# Shaping a helical minibinder against an Hpt domain

The starting design was an 84-residue helical minibinder that lay against its target, an Hpt domain-containing protein from Bacillota, mainly through its second helix.

Target sequence: MDKMVLVDAGIDYDGGLKRCLNDTSLYERVLCKFPGDKSYSKIVEALESADAKAAFEAAHTLKGVSANLGLTDLYDSVFPLVEELRNASDTGGAAPLMPSVTSNYERVIKALEAAQ

Starting binder sequence: SKELIKKIEKVFEKIEEALEEIKKNKKSKPEDLDSFEEKADNLKTVFEVIKEEKDAEIREKKLKEILEEAEIFLEELEDYKKSQ

The predicted pose of the binder on its target:
Amino acid sequence: MDKMVLVDAGIDYDGGLKRCLNDTSLYERVLCKFPGDKSYSKIVEALESADAKAAFEAAHTLKGVSANLGLTDLYDSVFPLVEELRNASDTGGAAPLMPSVTSNYERVIKALEAAQ
Amino acid sequence: SKELIKKIEKVFEKIEEALEEIKKNKKSKPEDLDSFEEKADNLKTVFEVIKEEKDAEIREKKLKEILEEAEIFLEELEDYKKSQ
Repeated sequence: MDKMVLVDAGIDYDGGLKRCLNDTSLYERVLCKFPGDKSYSKIVEALESADAKAAFEAAHTLKGVSANLGLTDLYDSVFPLVEELRNASDTGGAAPLMPSVTSNYERVIKALEAAQ
Repeated sequence: SKELIKKIEKVFEKIEEALEEIKKNKKSKPEDLDSFEEKADNLKTVFEVIKEEKDAEIREKKLKEILEEAEIFLEELEDYKKSQ
């Protein structure tokens, strides 16, 4: 994969590599599984259903996946979403946070497709 | 490598047990638990990808590496429990 394409998309390649036994092939295989992760779509679905608990759980999962893969820009946008939804009784506070989450998520997906 | 996979699975079972104890302990900080759960999830994901490796020699080598990492992590969790 093209490391510079990934770095430009807000991916801390060296940090993610470290978490995958410093094995480039292994890290890139783990990265390529990210488009199959359902956490982002579950956030969207939970917000559409006004289900704050489901939204929190999905956001918390996406945050953890982002941390493990070195998706730093996505992580930074998901972190405040997780805290907004933690113990929330409604989902209203999530709306202003979602544009950054969506933008960073889509940027990661495009970069992974372009990096092959 | 079936035996090695079973050994790794046993270590993950112990990791899950340790995480449940940490989760139930009210002295545990949420950020510490988040960090531990993230590392456990990372090790599991890496393990699953290693199992899909078609080159048997590479797969066996990486299974030994992930076993060592999992054992070190389990020891870290046990030490955290003792510090509480």

At one end of helix 2, the binder's Asp34 hydrogen-bonded to the target's His60 and formed salt bridges with its Lys63 and Arg86. Binder Glu38 and Asn42 came next, meeting target Gly64, Asn68 and Arg19. Binder Val46, Val49 and Ile50 then gathered around target Leu26, and binder Glu52 and Glu53 paired with target Lys33 and Arg29, respectively. From helix 3, Lys62 reached the target's Asp23 and Glu69 its Leu21.

All structures and binding effects here were predictions, made by evaluating modelled interfaces rather than by experiment. Each candidate added mutations to the best design so far and was compared with it.

## The end of helix 2 and the neighboring helix 3

V49R+E65M+E69F was predicted to destabilize the complex greatly, and no reliable pose emerged. Binder Val49 had nestled among the target's Leu26, Arg29, Val30 and Lys33, where a long, positive arginine would plausibly be crowded and repelled. The two helix 3 mutations beside target Leu21 may also have contributed.

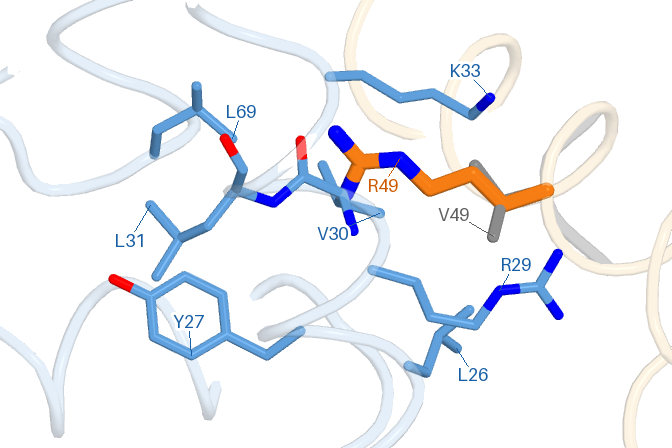
V49R overlaid on the earlier pose near target Leu26, Arg29, Val30 and Lys33, with the old side chain gray, the new one orange and target residues blue. Only one of the repeated predictions is pictured each time, with dashes for its possible hydrogen bonds; the description keeps to bonds found in a majority of the models.

E53Q+E65Y ranked worse. Neutral Gln53 gave up the salt bridge to target Arg29, and binder Lys62 no longer rested against target Asp23. Tyr65 and Val46 of the binder both gained contact with target Leu21, and its Thr45 with target Val30, but this apparently did not compensate.

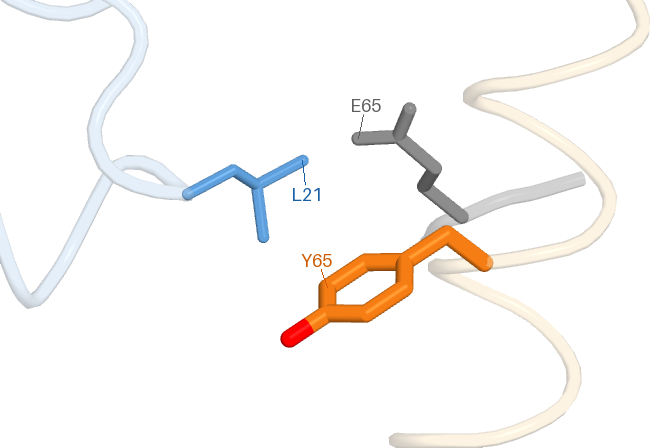
E65Y beside the target's Leu21.

With N42T+V49R+E53D, computed binding fell steeply. The binder could not be placed with confidence, so any explanation rested on the old contacts. Arginine again occupied the valine's site, while shorter side chains at 42 and 53 may have struggled to reach the target's Arg19 backbone and Arg29.

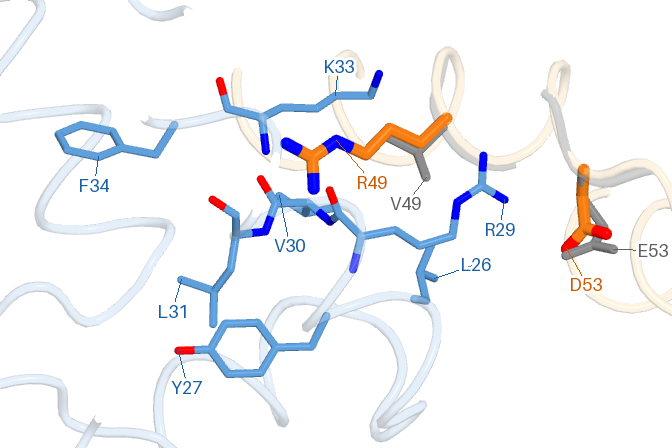
V49R and E53D overlaid on the earlier pose near target Leu26, Arg29, Val30 and Lys33.

E65A+I72K+E78K ranked about the same and was not kept. Like the glutamate before it, Ala65 only grazed target Leu21, and binder positions 72 and 78 stayed off the interface. Binder Lys62 lost its packing against target Asp23, with little apparent cost.

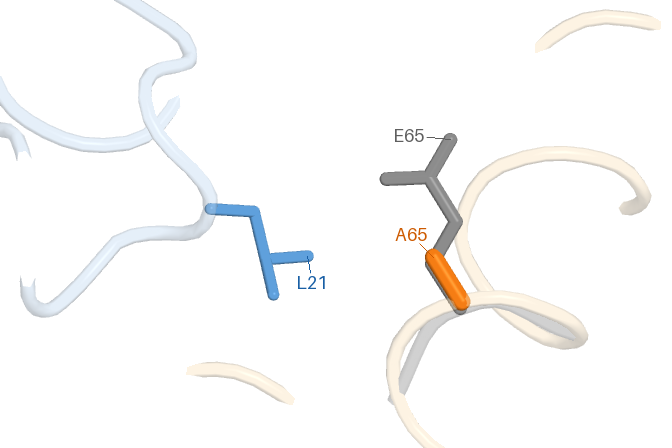
E65A next to the target's Leu21.

E52R+E53V was expected to reduce affinity sharply and gave no dependable model of the complex. The two glutamates had paired with the target's Lys33 and Arg29. Removing both acids and adding a positive charge probably turned local attraction into repulsion.

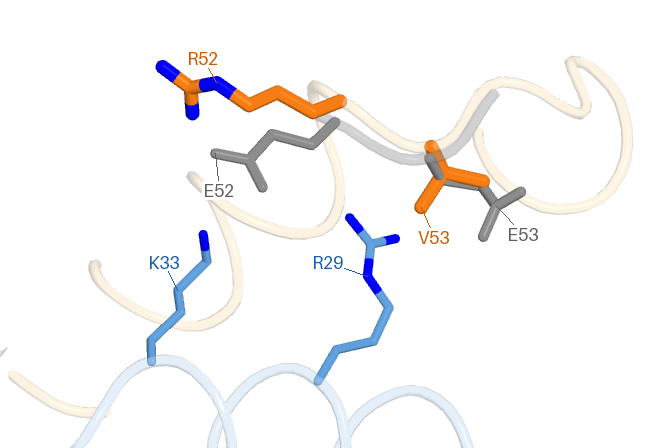
E52R and E53V overlaid on the earlier pose, facing target Arg29 and Lys33.

## Helix 2 across His60, Gly64 and Asn68 of the target

D34Q+E38Q+K62E ranked far worse, with the binder's position left uncertain. Gln34 could not reproduce the aspartate's salt bridges to target Lys63 and Arg86, and Glu62 offered a negative charge to target Asp23. Either seemed a likely cost, and Gln38 removed a further acid.

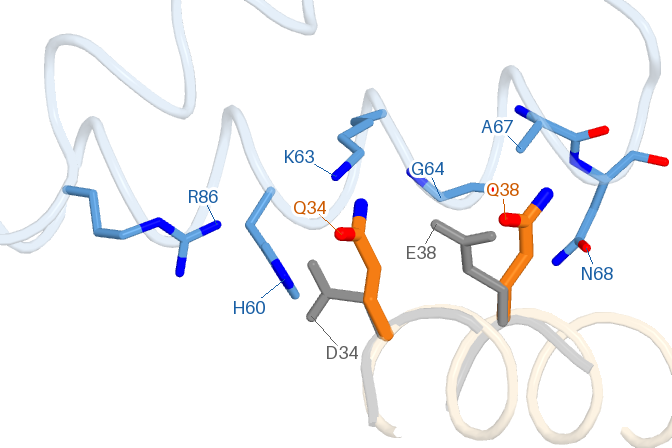
E38Q and D34Q overlaid on the earlier pose near target His60, Lys63, Gly64, Asn68 and Arg86.

Computed binding also dropped a long way for E38R+I50M+E69F, which yielded no trustworthy pose. Binder Glu38 had lain against target Gly64, close to Lys63, so arginine may have been too large or wrongly charged. The mutations at 50 and 69 also altered side chains touching target Leu26 and Leu21, so no single cause could be assigned.

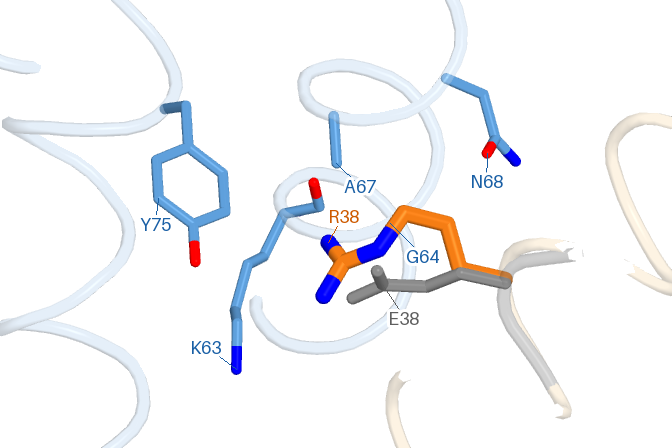
E38R overlaid on the earlier pose near target Lys63, Gly64 and Asn68.

E38Q+E69D was predicted to destabilize the complex. Gln38 still lay against target Gly64 and kept the hydrogen bond from its own backbone to target Asn68, whereas the shorter Asp69 only brushed target Leu21. That thinner contact or the missing charge at 38 might have been responsible.

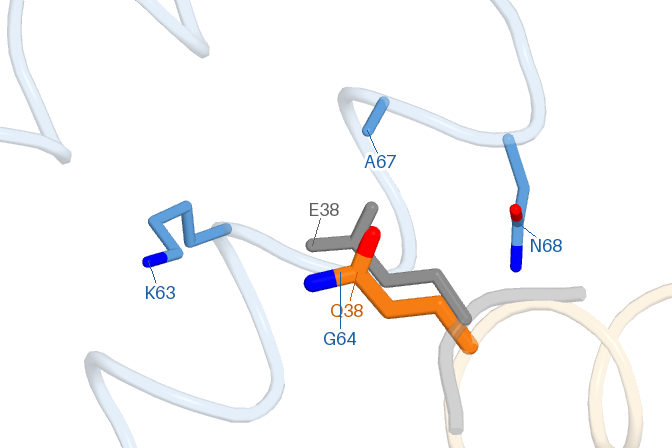
E38Q beside target Lys63, Gly64, Ala67 and Asn68.

E38D+N42H was expected to enhance affinity and became the best design so far. Asp38 preserved the glutamate's contacts with a shorter side chain. His42 kept the hydrogen bond to the target's Arg19 backbone and the contact with its Asn68, and now also leaned against Arg19. The ring's broader surface offered a plausible reason for the gain, although the mutations were not tested separately. Binder Val46 lost contact with target Cys20.

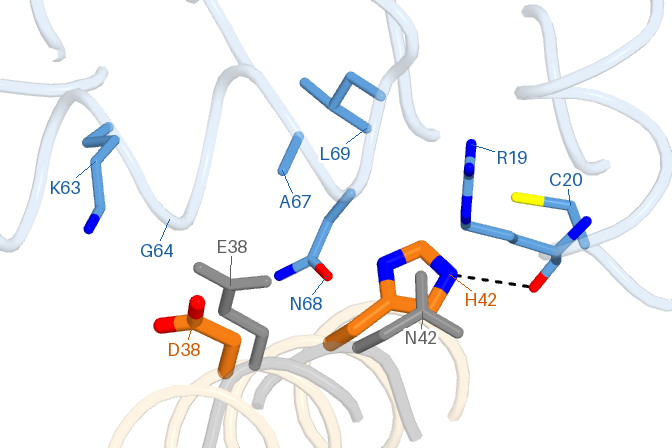
N42H and E38D with target Arg19, Cys20, Gly64 and Asn68.

D34L+D38Y ranked far worse than this new reference. Leu34 touched target Glu57, abandoning the hydrogen bond to His60 and the salt bridge to Arg86. Tyr38 still met target Gly64 but lost its backbone bond to Asn68. Greater bulk seemed a poor substitute for these polar interactions.

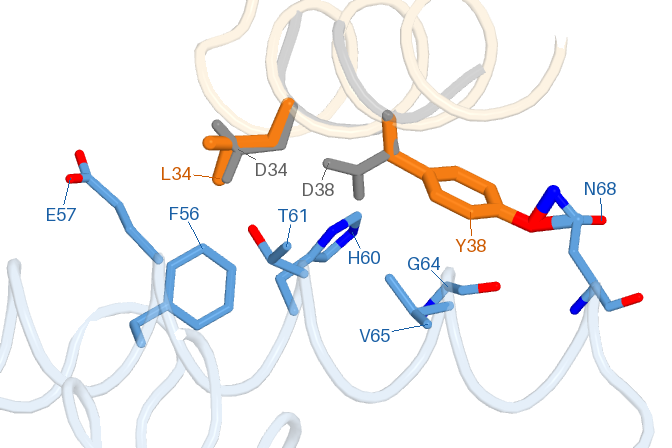
D38Y and D34L near target Glu57, His60, Gly64 and Asn68, with the old binder overlaid on the new pose.

For D38Y+V49R+E65K, computed binding went down heavily, and the binder adopted a different pose. Tyr38 spread over the target's Gly64, Val65 and Asn68 without the backbone hydrogen bond. Arg49 lost the valine's whole patch around target Leu26, and Lys65 left target Leu21. The extra aromatic contact thus came with losses elsewhere.

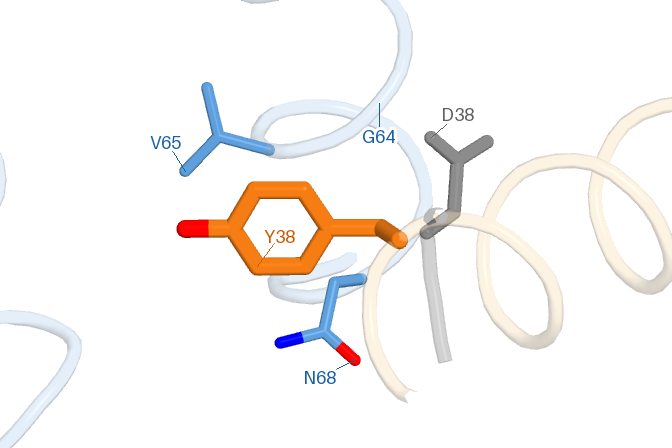
D38Y against target Gly64, Val65 and Asn68.

D34G+H42N+E69Q was predicted to destabilize the complex severely. Gly34 had no side chain to offer target His60 or Arg86, and glycine also tends to weaken helices. Asn42 kept its hydrogen bond but no longer leaned on target Arg19. Binder Gln69 scarcely reached target Leu21, and binder Asp38 came away from target Gly64.

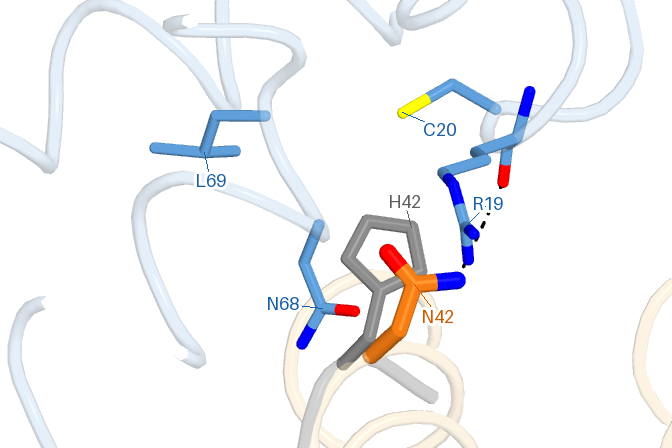
H42N near target Arg19, Cys20 and Asn68.

## Around the target's Leu21, Asp23 and Leu26

I50T+K62L+E69R ranked much worse. The smaller, more polar Thr50 hardly met target Leu26. Leu62 touched target Leu21 and Asp23 but could form no salt bridge, while Arg69 maintained contact with Leu21. Binder Asp38 also slipped off target Gly64. Weaker hydrophobic contact and an unpartnered Asp23 were both reasonable suspects.

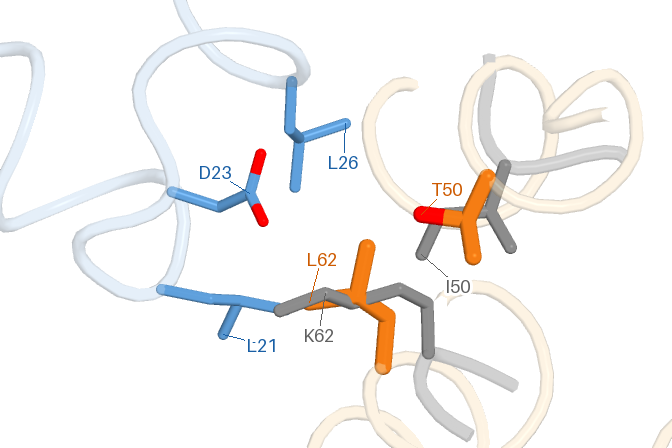
K62L and I50T with target Leu21, Asp23 and Leu26.

E52L+E65K was expected to reduce affinity. Leu52 lost the salt bridge to target Lys33, and Lys65 made only glancing contact with target Leu21, where the glutamate had by now been resting. Binder Lys62 also stopped packing against target Asp23 and sat near the like-charged target Arg29, suggesting a poorer match of charges overall.

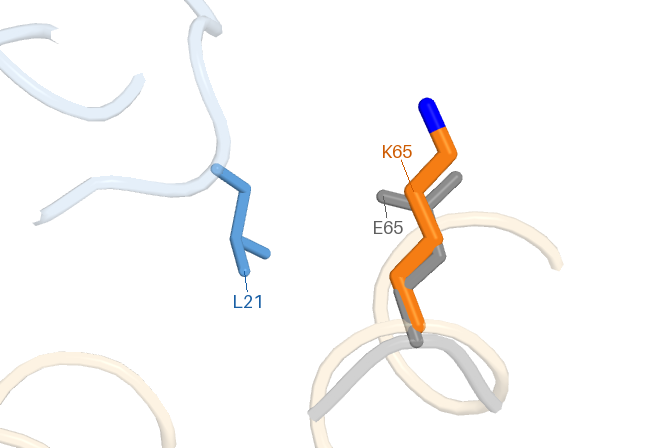
E65K beside the target's Leu21.

Computed binding was essentially unchanged by D38A+K62N, which was not carried forward. Ala38 retained the contact with target Gly64 and the bond to Asn68, which came from the binder's backbone and needed no acid. Asn62 replaced the salt bridge to target Asp23 with a hydrogen bond, and binder Glu69 left target Leu21. Neither charge appeared indispensable, though opposing effects could have cancelled.

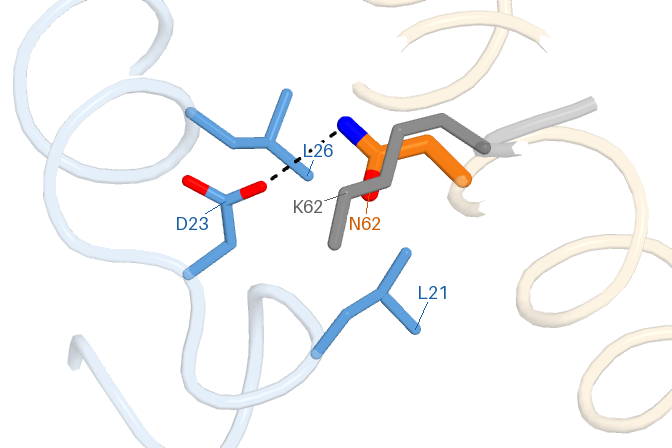
K62N near target Leu21, Asp23 and Leu26.

D34N+T45I+K62M was predicted to destabilize the complex strongly, leaving no credible pose. Asn34 resembled aspartate in shape but lacked its charge for target Arg86, and Met62 had no charged group for target Asp23. Losing both salt bridges was a likely explanation. The part played by Ile45, replacing a threonine that had skimmed target Val30, remained unclear.

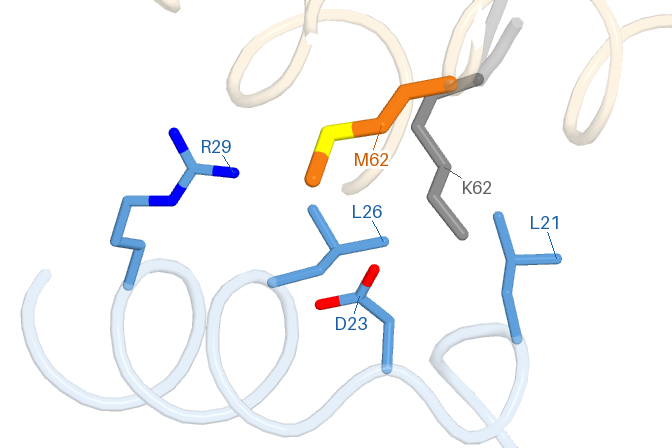
K62M overlaid on the earlier pose near target Leu21, Asp23, Leu26 and Arg29.

K62R+I66L+A70S ranked better and became the best design so far. Arg62 kept the salt bridge to target Asp23, added a hydrogen bond to Ser25 and lay against Leu26, as its long chain and branched polar tip allow. It was the likeliest contributor, since Leu66 only grazed target Leu21 and Ser70 made no lasting contact. Binder Glu52 took over target Arg29 from Glu53, while binder Val46 and Glu69 lost touch with target Leu26 and Leu21, respectively.

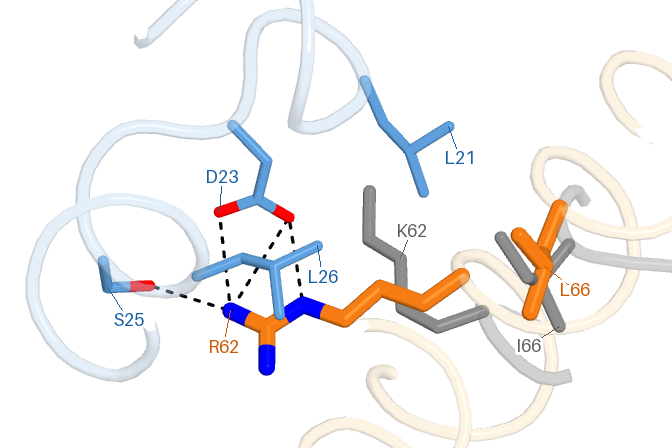
K62R and I66L with target Leu21, Asp23, Ser25 and Leu26.

Computed binding went up with S28T+P30H+L66W, and these mutations were kept. The broad ring of Trp66 settled against target Leu21, and binder His30 reached target Arg86, which the proline had not. Thr28 stayed clear of the target. Binder Val46 gained contact with target Leu26 and Val30, and binder Arg62 with Leu21. Added packing at both ends of the site may have explained the gain.

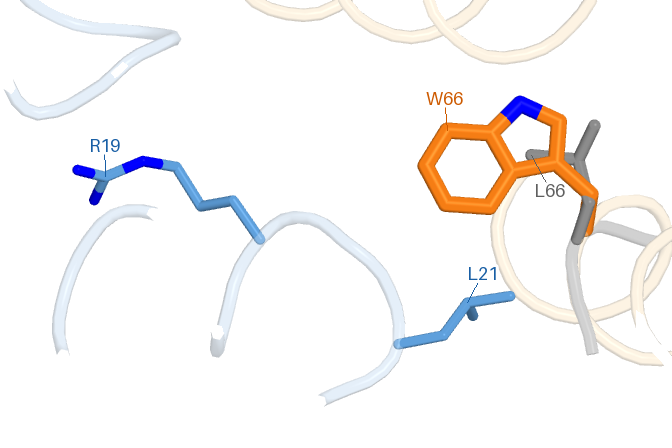
L66W near the target's Arg19 and Leu21.

## The whole interface

That last candidate was the best overall, carrying S28T+P30H+E38D+N42H+K62R+I66W+A70S relative to the start. It ranked far better than the starting design, and its interface was predicted with confidence.

Final binder sequence: SKELIKKIEKVFEKIEEALEEIKKNKKTKHEDLDSFEDKADHLKTVFEVIKEEKDAEIREKRLKEWLEESEIFLEELEDYKKSQ

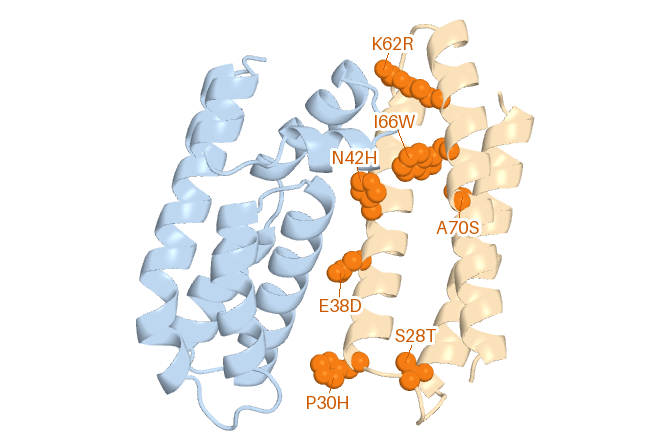
The final complex, with the target pale blue, the binder pale orange and side chains that differ from the start shown as orange spheres.

Because mutations always came in groups, the preferences at single positions remained inferences. Along helix 2, the predictions favored aspartate at 34 for the target's His60 and Arg86, with histidine nearby at 30. They favored a compact residue at 38, aspartate or possibly alanine, fitting against target Gly64 and leaving its backbone bonded to Asn68, and histidine at 42 against target Arg19. The binder's aliphatic Val46, Val49 and Ile50 covered the patch around target Leu26 and Val30, bordered by glutamates at 52 and 53 for target Arg29 and Lys33.

On helix 3, the predictions favored a hydrogen-bond donor at 62 for target Asp23, with arginine in the best designs, and tryptophan at 66 to cover target Leu21. Binder Glu65 also touched that leucine but seemed replaceable by alanine.

The mutations to avoid, judging by the predictions, were arginine at 49, arginine or tyrosine at 38, threonine at 50, an acidic or purely hydrophobic residue at 62, and removal of the acids at 34, 52 or 53. Added hydrophobic bulk fared best where it left the existing polar pairings intact.